# Nanobody design against ribosomal protein bL25

Target, large ribosomal subunit protein bL25 from Myxococcota: MELSKVSATARATKGKGPARRLRASGQIPAVTYGKGRAARSLAVSPEQVADVLQSERGVNSVIELEVDGKEKLNVLIGEYQYHPVTRRLLHADFIEVDLNDPVEVKVPLELTGKAQGVVMGGKLQQVFLEVPVRCVPTKIPTKILHDVTELQIEQQVSAADLKLPEGVEILLPPKKTLATIATDRRAKSAEDEGAEDEKKKK

Starting nanobody (VHH): QVQLVETGGGLVQAGGSLRLSCATSGFTFSIAAMGWYRQAPGKERELVASINRRMLTMYADSVKGRFTISRDNAKNTISLEMNSLKPDDTAVYYCNIIGSFDDEEDNWGQGTQVTVSS

The predicted pose of the binder on its target:
């Protein structure tokens, strides 16, 4: 688990001309704000930001933002945008965080083990690929693991069943179903009922 | 054309409350990070509260615990609930888009005056 690093240069100028020249030189505009500081205009490497976005934690990465080679801030990615056609990063903004203050984030849920219900012919259906949690930025887990080896046909994994690392609070109701094991027949029937309910609302 | 219209300011006694509102148009509100700024005469405009599209909020230390920012994407508005007001909160309050998304023009509205008397 490594802290991501992004280098930034403070900018004094704003507007169409400076921003266009910045992108032509291979950098993108950014802003850092939060934690009682005035917002600051920055220039950052889109390659460094893209590397963070492609990392294991993605947008939930805690970043050490180094401004002008001397000031270091702890930040999360607040906003970013890719050009819809060229796929180039257009901007990325950073929110300064206090490492002791909890934040709310979504964390991947990974089910492990070979469920006995699947061995016996059922189908594992994972309803939540990510779960919302509250924790301090340094304790954001890369993923939440849950062993489903003993899960049987027609059994469910609920939010209350997860074993969370210390300092991590799940933000779902305890009874919320995260995964279930169904037969092909029942899984198809439940899917059909959901679609029919949506049609009735029309 | 980005348009921002601030309302809800006024005169209030110290310890009182106000709710500011900002009506927006001319940009895609639902994906923009939005903020409330304030500026006293002769001082720099400062960001006092922000909210992004994921509802992550941040506050200046001077207002933390007293101010609450919120957004309504259906109405393209943001609001600022200001409680326990102090004379130091006296300023013209502005809303705007935060960050580099549309860094190319000044889009500031008229603002709304908040005056806190002792």
């Amino acid at each position: 688990m490594e802290l991501s690093k992004v280098s930034a240069t403070a900018r004094a100028t704003k507007g169409k001309g400076p921003a266009r020249r910045l992108r032509a030189s291979g950098q993108i505009p950014a802003v850092t704000y939060g934690k009682g500081r005035a917002a600051r205009s920055l220039a950052v490497s889109p390659e460094q930001v893209a590397d963070v976005l492609q990392s294991e934690r993605g947008v939930n990465s805690v970043i050490e933002l180094e401004v002008d080679g001397k000031e270091k801030l702890n930040v999360l990615i607040g906003e970013y945008q890719y050009h819809p056609v060229t796929r180039r990063l257009l901007h990325a903004d950073f929110i300064e965080v206090d490492l002791n203050d909890p934040v709310e984030v979504k964390v991947p849920l990974e089910l492990t083990g070979k469920a006995q219900g699947v061995v016996m012919g059922g189908k594992l259906q994972q309803v939540f690929l990510e779960v919302p949690v509250r924790c301090v930025p340094t304790k954001i887990p890369t993923k939440i693991l849950h062993d489903v080896t003993e899960l049987q046909i027609e059994q469910q994994v609920s939010a209350a069943d997860l074993k969370l690392p210390e300092g991590v609070e799940i933000l779902l109701p305890p009874k919320k179903t995260l995964a279930t094991i169904a037969t092909d027949r029942r899984a198809k029937s439940a899917e059909d009922e959901g679609a029919e309910d949506e049609k009735k609302k029309k | 054309q980005v348009q921002l219209v601030e309302t809800g300011g006024g005169l209030v006694q110290a310890g009182g409350s106000l709710r500011l509102s900002c009506a927006t148009s001319g940009f895609t509100f639902s994906i923009a990070a939005m903020g409330w700024y304030r500026q006293a005469p002769g001082k720099e405009r400062e960001l006092v509260a922000s909210i992004n599209r994921r509802m992550l909020t941040m506050y200046a230390d001077s207002v933390k615990g007293r101010f609450t920012i919120s957004r309504d994407n259906a109405k393209n508005t943001i609001s600022l609930e200001m409680n326990s007001l102090k004379p130091d909160d006296t300023a013209v309050y502005y809303c705007n888009i935060i960050g580099s998304f549309d860094d190319e023009e000044d889009n500031w509205g008229q603002g709304t005056q908040v005056t806190v008397s002792s």

The site on the target spanned β-strand residues, including V31, Y33, L76 to Q81, H91, D93 and I95, and loops around K14, G34 to R37 and N60. Numbering is sequential along each chain, with no antibody scheme applied. All structures and binding effects here are model predictions, and experiments might disagree.

Mutant 1. M58N shortened a CDR2 side chain and made it polar. The starting design could not be placed reliably on the target, so M58 had no assignable contacts. Following M58N, the complex showed impaired predicted binding. The mutant could not be placed either, leaving no structural explanation, and the starting sequence remained the working design.

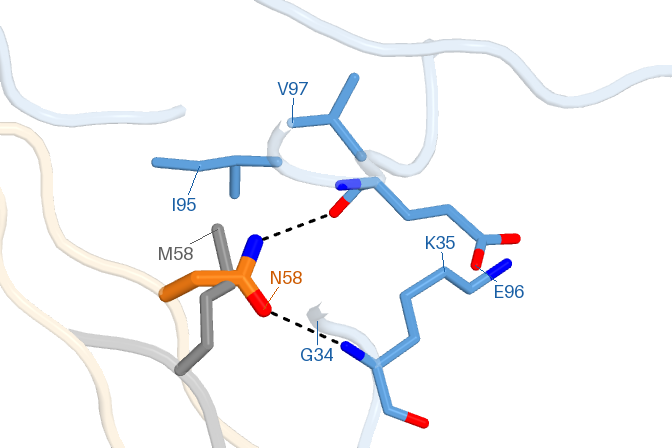
M58N near target G34, K35, I95 and E96, with the old side chain gray, the new one orange and target residues blue. Throughout, dashed lines are the polar contacts of just the one model drawn; the text goes by what most predictions agree on, which may be fewer bonds.

Mutant 2. I31T in CDR1, S50V in CDR2 and G99A in CDR3 were made together, again with no known contacts beforehand. With these in place, the binder was predicted to bind better, and this became the working design. It now had a defined pose, with binder V50 against target Y33 and binder A99 against target V31, while binder T31 found no consistent partner. The added nonpolar surface may have helped seat the binder, but no change could be credited individually.

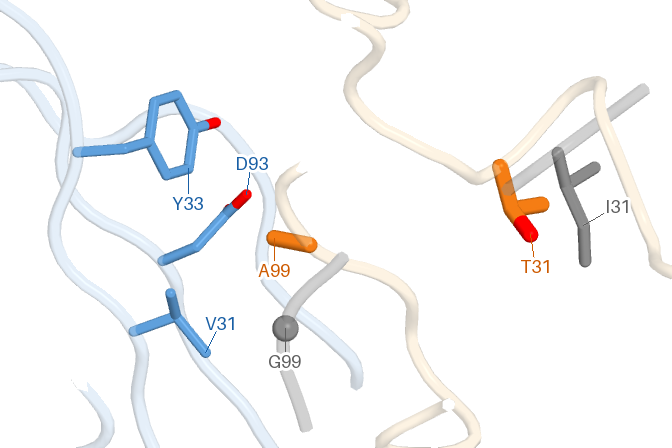
G99A and I31T, with target V31, Y33 and D93.

Mutant 3. This combined A33Y in CDR1, L56M in CDR2 and F101L in CDR3. Binder A33 had grazed target Y33 and D93, L56 had lain against target L76, I95, V103 and V105, and F101 against target Q81. Upon these changes, the modelled complex formed far less readily, and they were dropped. No reliable pose remained. Crowding by the new tyrosine or loss of the phenylalanine ring could have been responsible, though the effects were not separated.

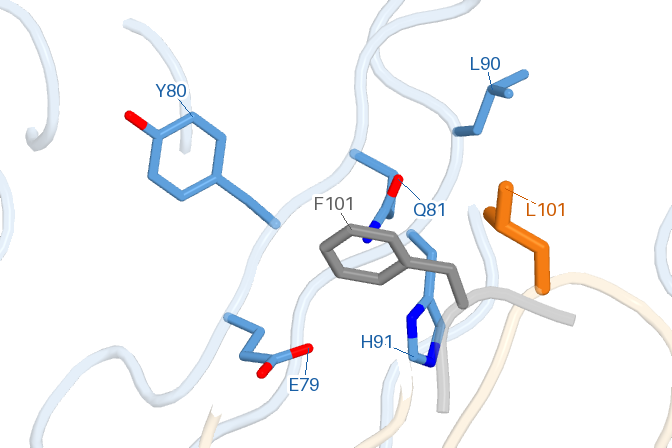
F101L, with target E79, Y80, Q81 and H91.

Mutant 4. N52D and L56I in CDR2 were paired with I98G in CDR3. Binder N52 had hydrogen-bonded to the backbone of target G78, L56 had covered the hydrophobic patch around target I95, and I98 had rested on target Y33. The set appeared in the model to impair binding severely and was discarded. The pose became uncertain. Aspartate lacks asparagine's hydrogen-bond donor and adds charge near target E79 and D93, while glycine removes a packing side chain, so there were several possible causes.

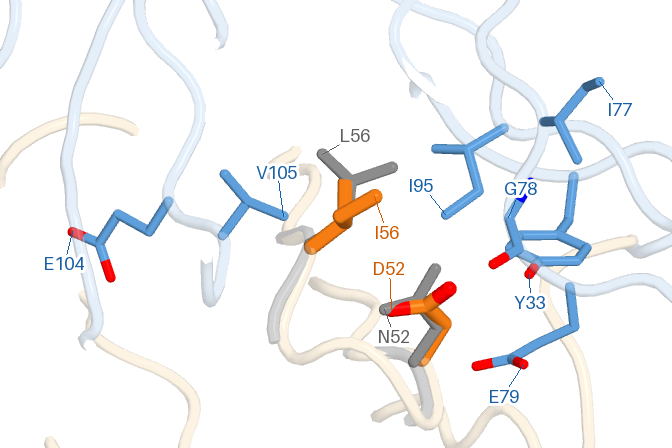
L56I and N52D overlaid on the earlier pose, with target Y33, G78, E79 and I95.

Mutant 5. L56I was made alone, moving the branch point of the side chain that met target L76, I95, V103 and V105. Against the working design, it roughly tied on predicted affinity and was not adopted. Binder I56 only brushed target G78, and the contacts did not explain the tie. The result did point to N52D, I98G or their combination as the likelier problem in mutant 4.

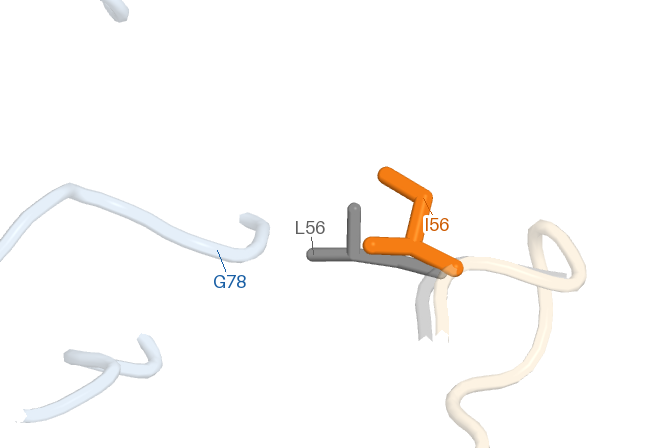
L56I beside target G78, with the old binder overlaid on the new pose.

Mutant 6. R54Y in CDR2 came with F101V and E105D in CDR3. Binder R54 had hydrogen-bonded to target N60, F101 had leaned on target Q81, and E105 had just reached target K14. Following these changes, the complex showed greatly impaired predicted binding, and none was kept. The binder could no longer be positioned with confidence. As in mutant 3, the ring at binder position 101 was gone, but accompanying changes again obscured its role.

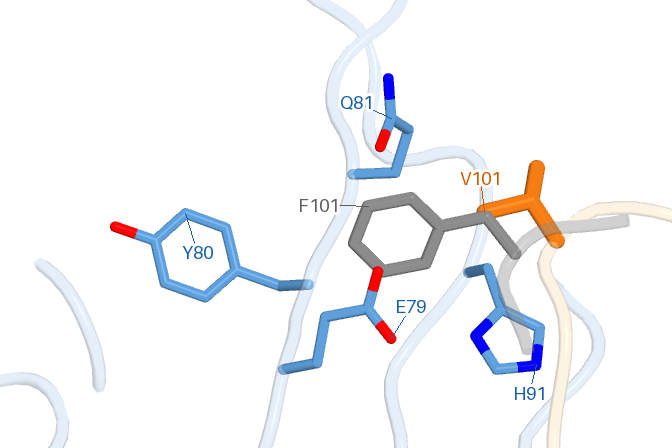
F101V, with target E79, Y80, Q81 and H91.

Mutant 7. R54I replaced the arginine that bonded to target N60 with a shorter, hydrophobic residue. With it in place, the binder was expected to bind about the same, and the working design stood. Binder I54 made no lasting target contact, which suggested that the N60 bond was dispensable at this stage.

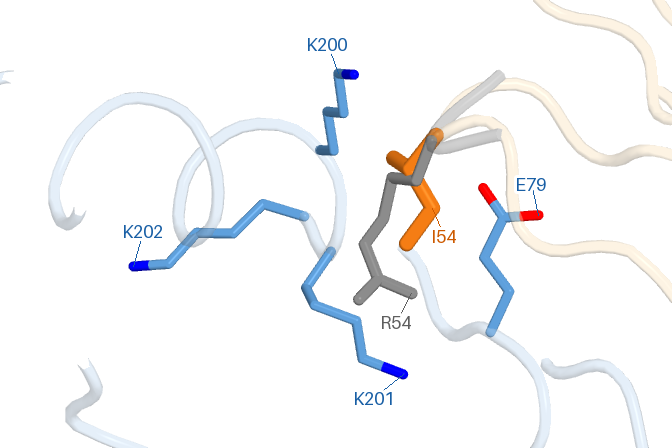
R54I with target E79 and K200 to K202, the old binder overlaid on the new pose.

Mutant 8. R54W put a large aromatic ring in place of the same N60-bonding arginine. Upon R54W, the modelled complex formed less readily, and the change was rejected. No dependable pose emerged. Since isoleucine had also given up the hydrogen bond, the rigid bulk of tryptophan was the likelier cause, which would also fit the tyrosine in mutant 6.

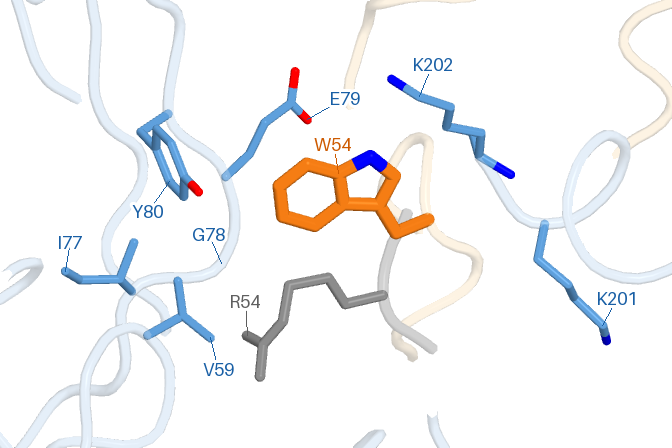
R54W, with target V59, I77, G78, E79 and Y80.

Mutant 9. R54L exchanged the arginine, and its bond to target N60, for another aliphatic side chain. It appeared to have little effect on predicted binding and was not carried forward. Binder L54 skimmed target G78, and binder D103 gained contact with target P29. The position seemed to tolerate medium-sized aliphatic residues without profiting from them.

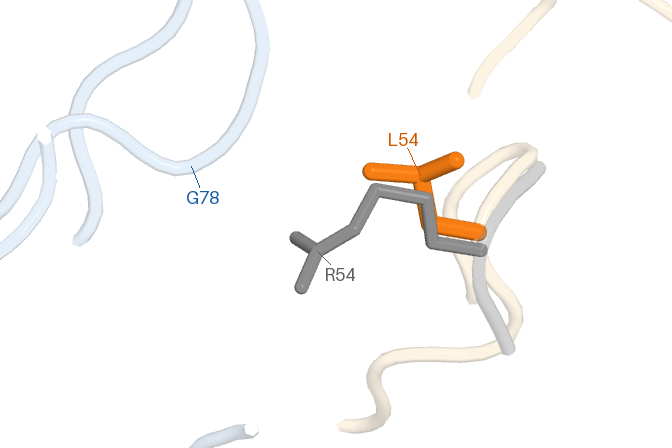
R54L beside target G78, with the old binder overlaid on the new pose.

Mutant 10. R53S shortened a CDR2 residue that had engaged target E79 through packing, a salt bridge and a backbone hydrogen bond. Against the working design, the variant won on predicted affinity and replaced it. Binder S53 hydrogen-bonded to target E79. An exposed salt bridge often contributes little, and serine may have satisfied the same partner with less crowding and without immobilizing a long side chain.

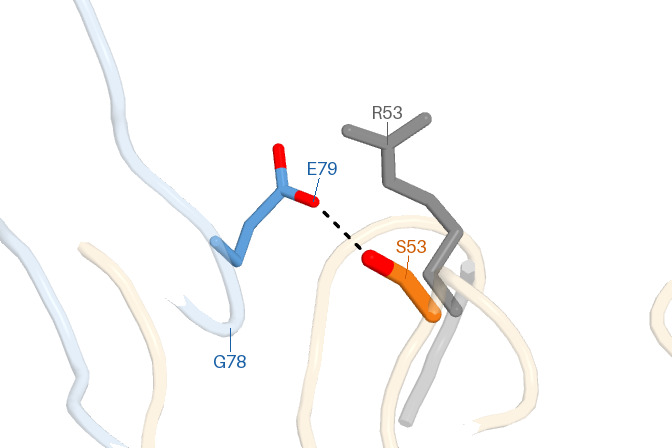
R53S, with target G78 and E79.

Mutant 11. N52Y enlarged a CDR2 residue that now sat against target G78. Following N52Y, the complex showed heavily impaired predicted binding, so asparagine stayed. The model no longer settled on a pose. Tyrosine was probably too large for a position so close to the target strand. Together with mutant 4, this hinted at a need for a small, neutral side chain.

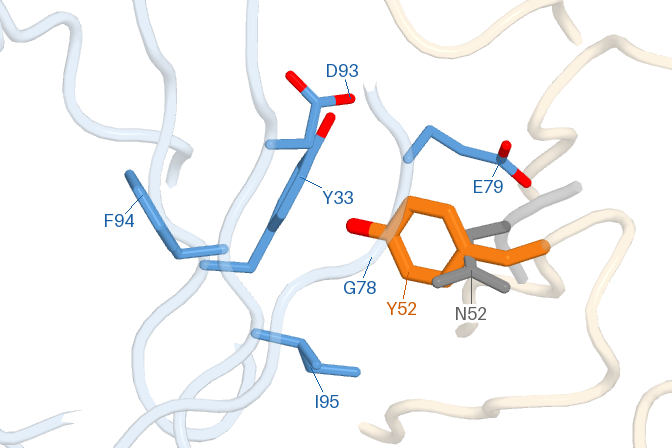
N52Y, with target Y33, G78, E79, D93 and I95.

Mutant 12. M58N was made in the current background, where binder M58 lay against target G34 and I95. With it in place, the binder was predicted to bind far better, and this became the working design. Binder N58 kept those contacts and added hydrogen bonds to the backbone of target K35 and E96, which methionine's side chain could not supply. Binder N52 also gained packing with target Y33, R54 a bond to the target V59 backbone, and L56 contact with target L76. In CDR3, D102 lost target K16 and E104 lost target K14. The same change had hurt in mutant 1, so the amide probably paid off only once the loop was seated near its partners.

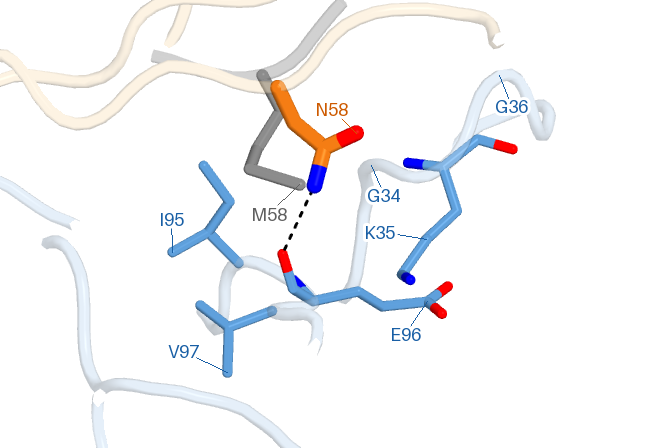
M58N, with target G34, K35, I95 and E96.

Mutant 13. V50S restored the original serine at a binder position that rested on target Y33. Upon V50S, the modelled complex formed much less readily, and valine was retained. Binder S50 still touched the tyrosine, but binder N52 lost its hydrogen bond and packing there, and R54 lost the target V59 backbone. Binder D102 regained target K16. Valine's nonpolar bulk apparently helped hold CDR2 in position, supporting a role for S50V in mutant 2.

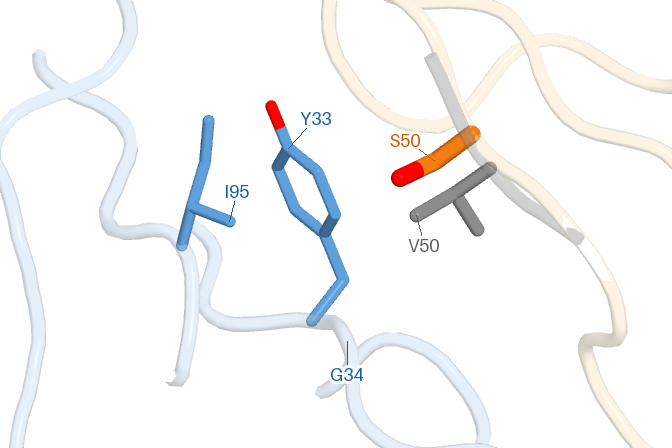
V50S, with target Y33, G34 and I95.

Mutant 14. L56I was revisited, with binder L56 now contacting target L76 and I95. It appeared to leave predicted binding essentially unchanged, and leucine stayed. Binder I56 kept target I95 but not L76, suggesting that this hydrophobic patch did not demand an exact shape.

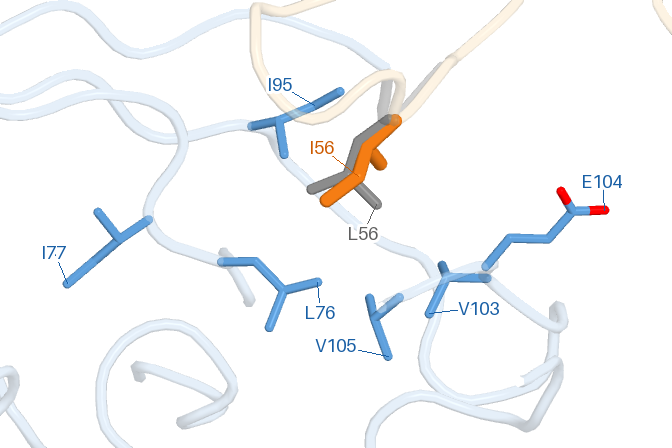
L56I, with target L76, I95, V103 and V105.

Mutant 15. R54K kept the positive charge but removed the guanidinium group. Binder R54 by now hydrogen-bonded to target N60 and the backbone of V59 and I77, and lay along V59 and G78. Against the working design, the variant lost on predicted affinity and was set aside. Binder K54 reached only target G78, through packing and a backbone hydrogen bond. Charge alone seemed insufficient to replace arginine's network. The tolerated isoleucine and leucine had been tested before that network formed.

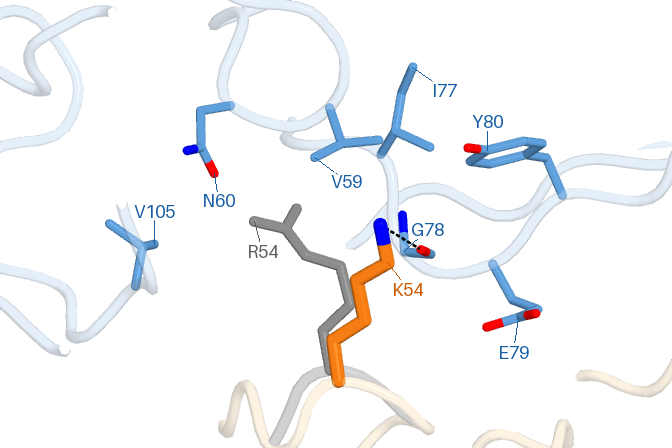
R54K, with target V59, N60, I77 and G78.

Mutant 16. D102E lengthened an acidic CDR3 residue that had no persistent target contact. Following D102E, the complex showed about the same predicted binding, and the change was not kept. Binder E102 made only glancing contact with target K16, probably too peripheral to matter.

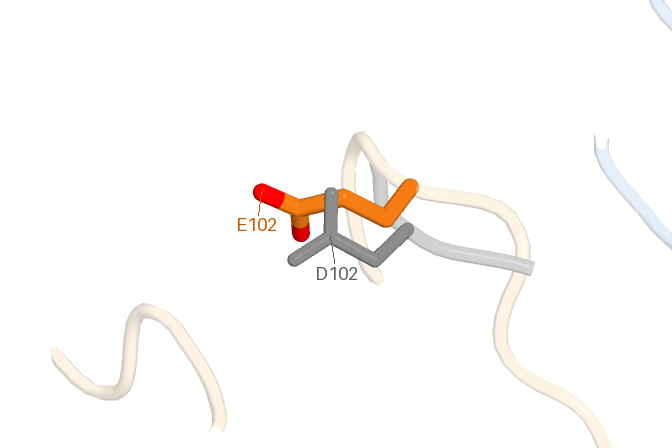
D102E, with no target residue close enough to be drawn.

Mutant 17. A99S added a hydroxyl to the CDR3 alanine nestled against target V31, Y33 and D93. With it in place, the binder was expected to bind much as before, so alanine remained. Binder S99 still met target V31 and D93 and hydrogen-bonded to H91 and D93, but lost Y33. Binder D103 also lost its packing with target K14 and its bond to the G15 backbone. The gains and losses may have cancelled.

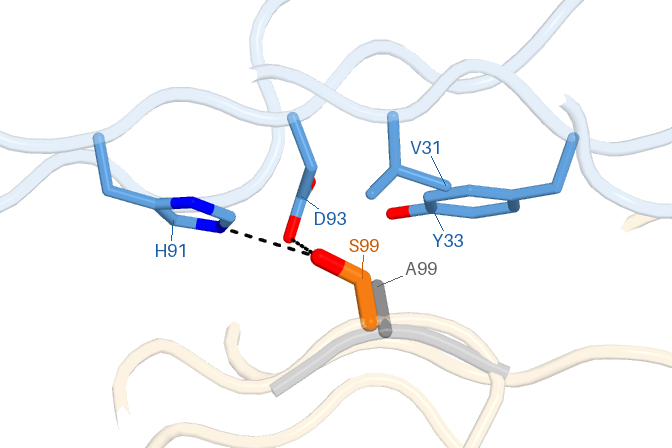
A99S, with target V31, Y33, H91 and D93.

Mutant 18. V50S and L56I were combined with E104L in CDR3. Binder V50 had rested on target Y33 and L56 on target L76 and I95, while E104 had no regular partner. Upon these changes, the modelled complex formed far less readily, and they were discarded. Binder S50 scarcely met target Y33, I56 contacted target I95 and V105, and L104 grazed target K14. Given mutants 13 and 14, V50S could account for the loss, and E104L offered no evident rescue.

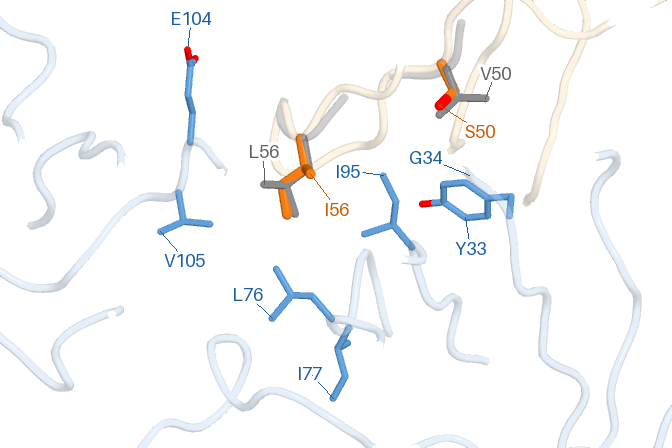
L56I and V50S, with target Y33, L76, I95 and V105.

The best design was mutant 12, carrying I31T, S50V, R53S, M58N and G99A. It had a confidently modelled interface and far better predicted binding than the start.

Final sequence: QVQLVETGGGLVQAGGSLRLSCATSGFTFSTAAMGWYRQAPGKERELVAVINSRMLTNYADSVKGRFTISRDNAKNTISLEMNSLKPDDTAVYYCNIIASFDDEEDNWGQGTQVTVSS

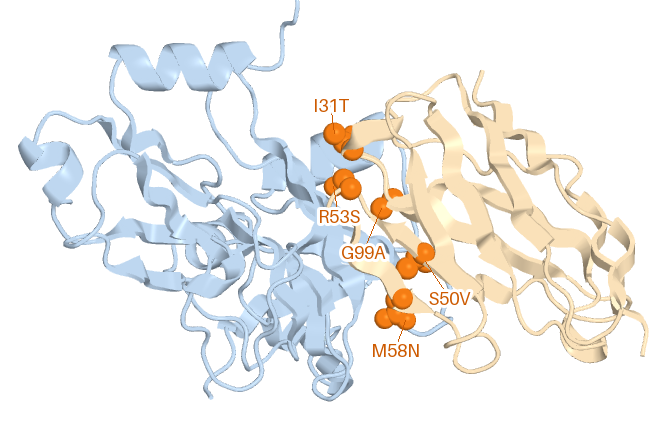
The final complex, with the target pale blue, the binder pale orange and side chains that differ from the start as orange spheres.

The predictions favored a binder that surrounded target Y33, using A33, V50, N52, I98 and A99, with nonpolar valine clearly preferred to serine at position 50. Around that core, they favored neighboring CDR2 residues with distinct jobs: serine at 53 to bond with target E79, arginine at 54 to span target V59, N60 and I77, and leucine or isoleucine at 56 to cover target I95. Once the binder was seated, asparagine at 58 was strongly favored, bridging the backbone of target K35 and E96.

In CDR3, alanine and serine both suited position 99. Binder F101 lay across target E79, Y80, Q81 and H91 and looked worth keeping, although it was never changed alone. Binder D103 met target K14 and G15, and the framework contributed L47 against target R37 and a salt bridge from K64 to target D101, none of them tested directly. The predictions argued against bulky aromatics at binder positions 52 and 54, lysine at 54 and serine at 50.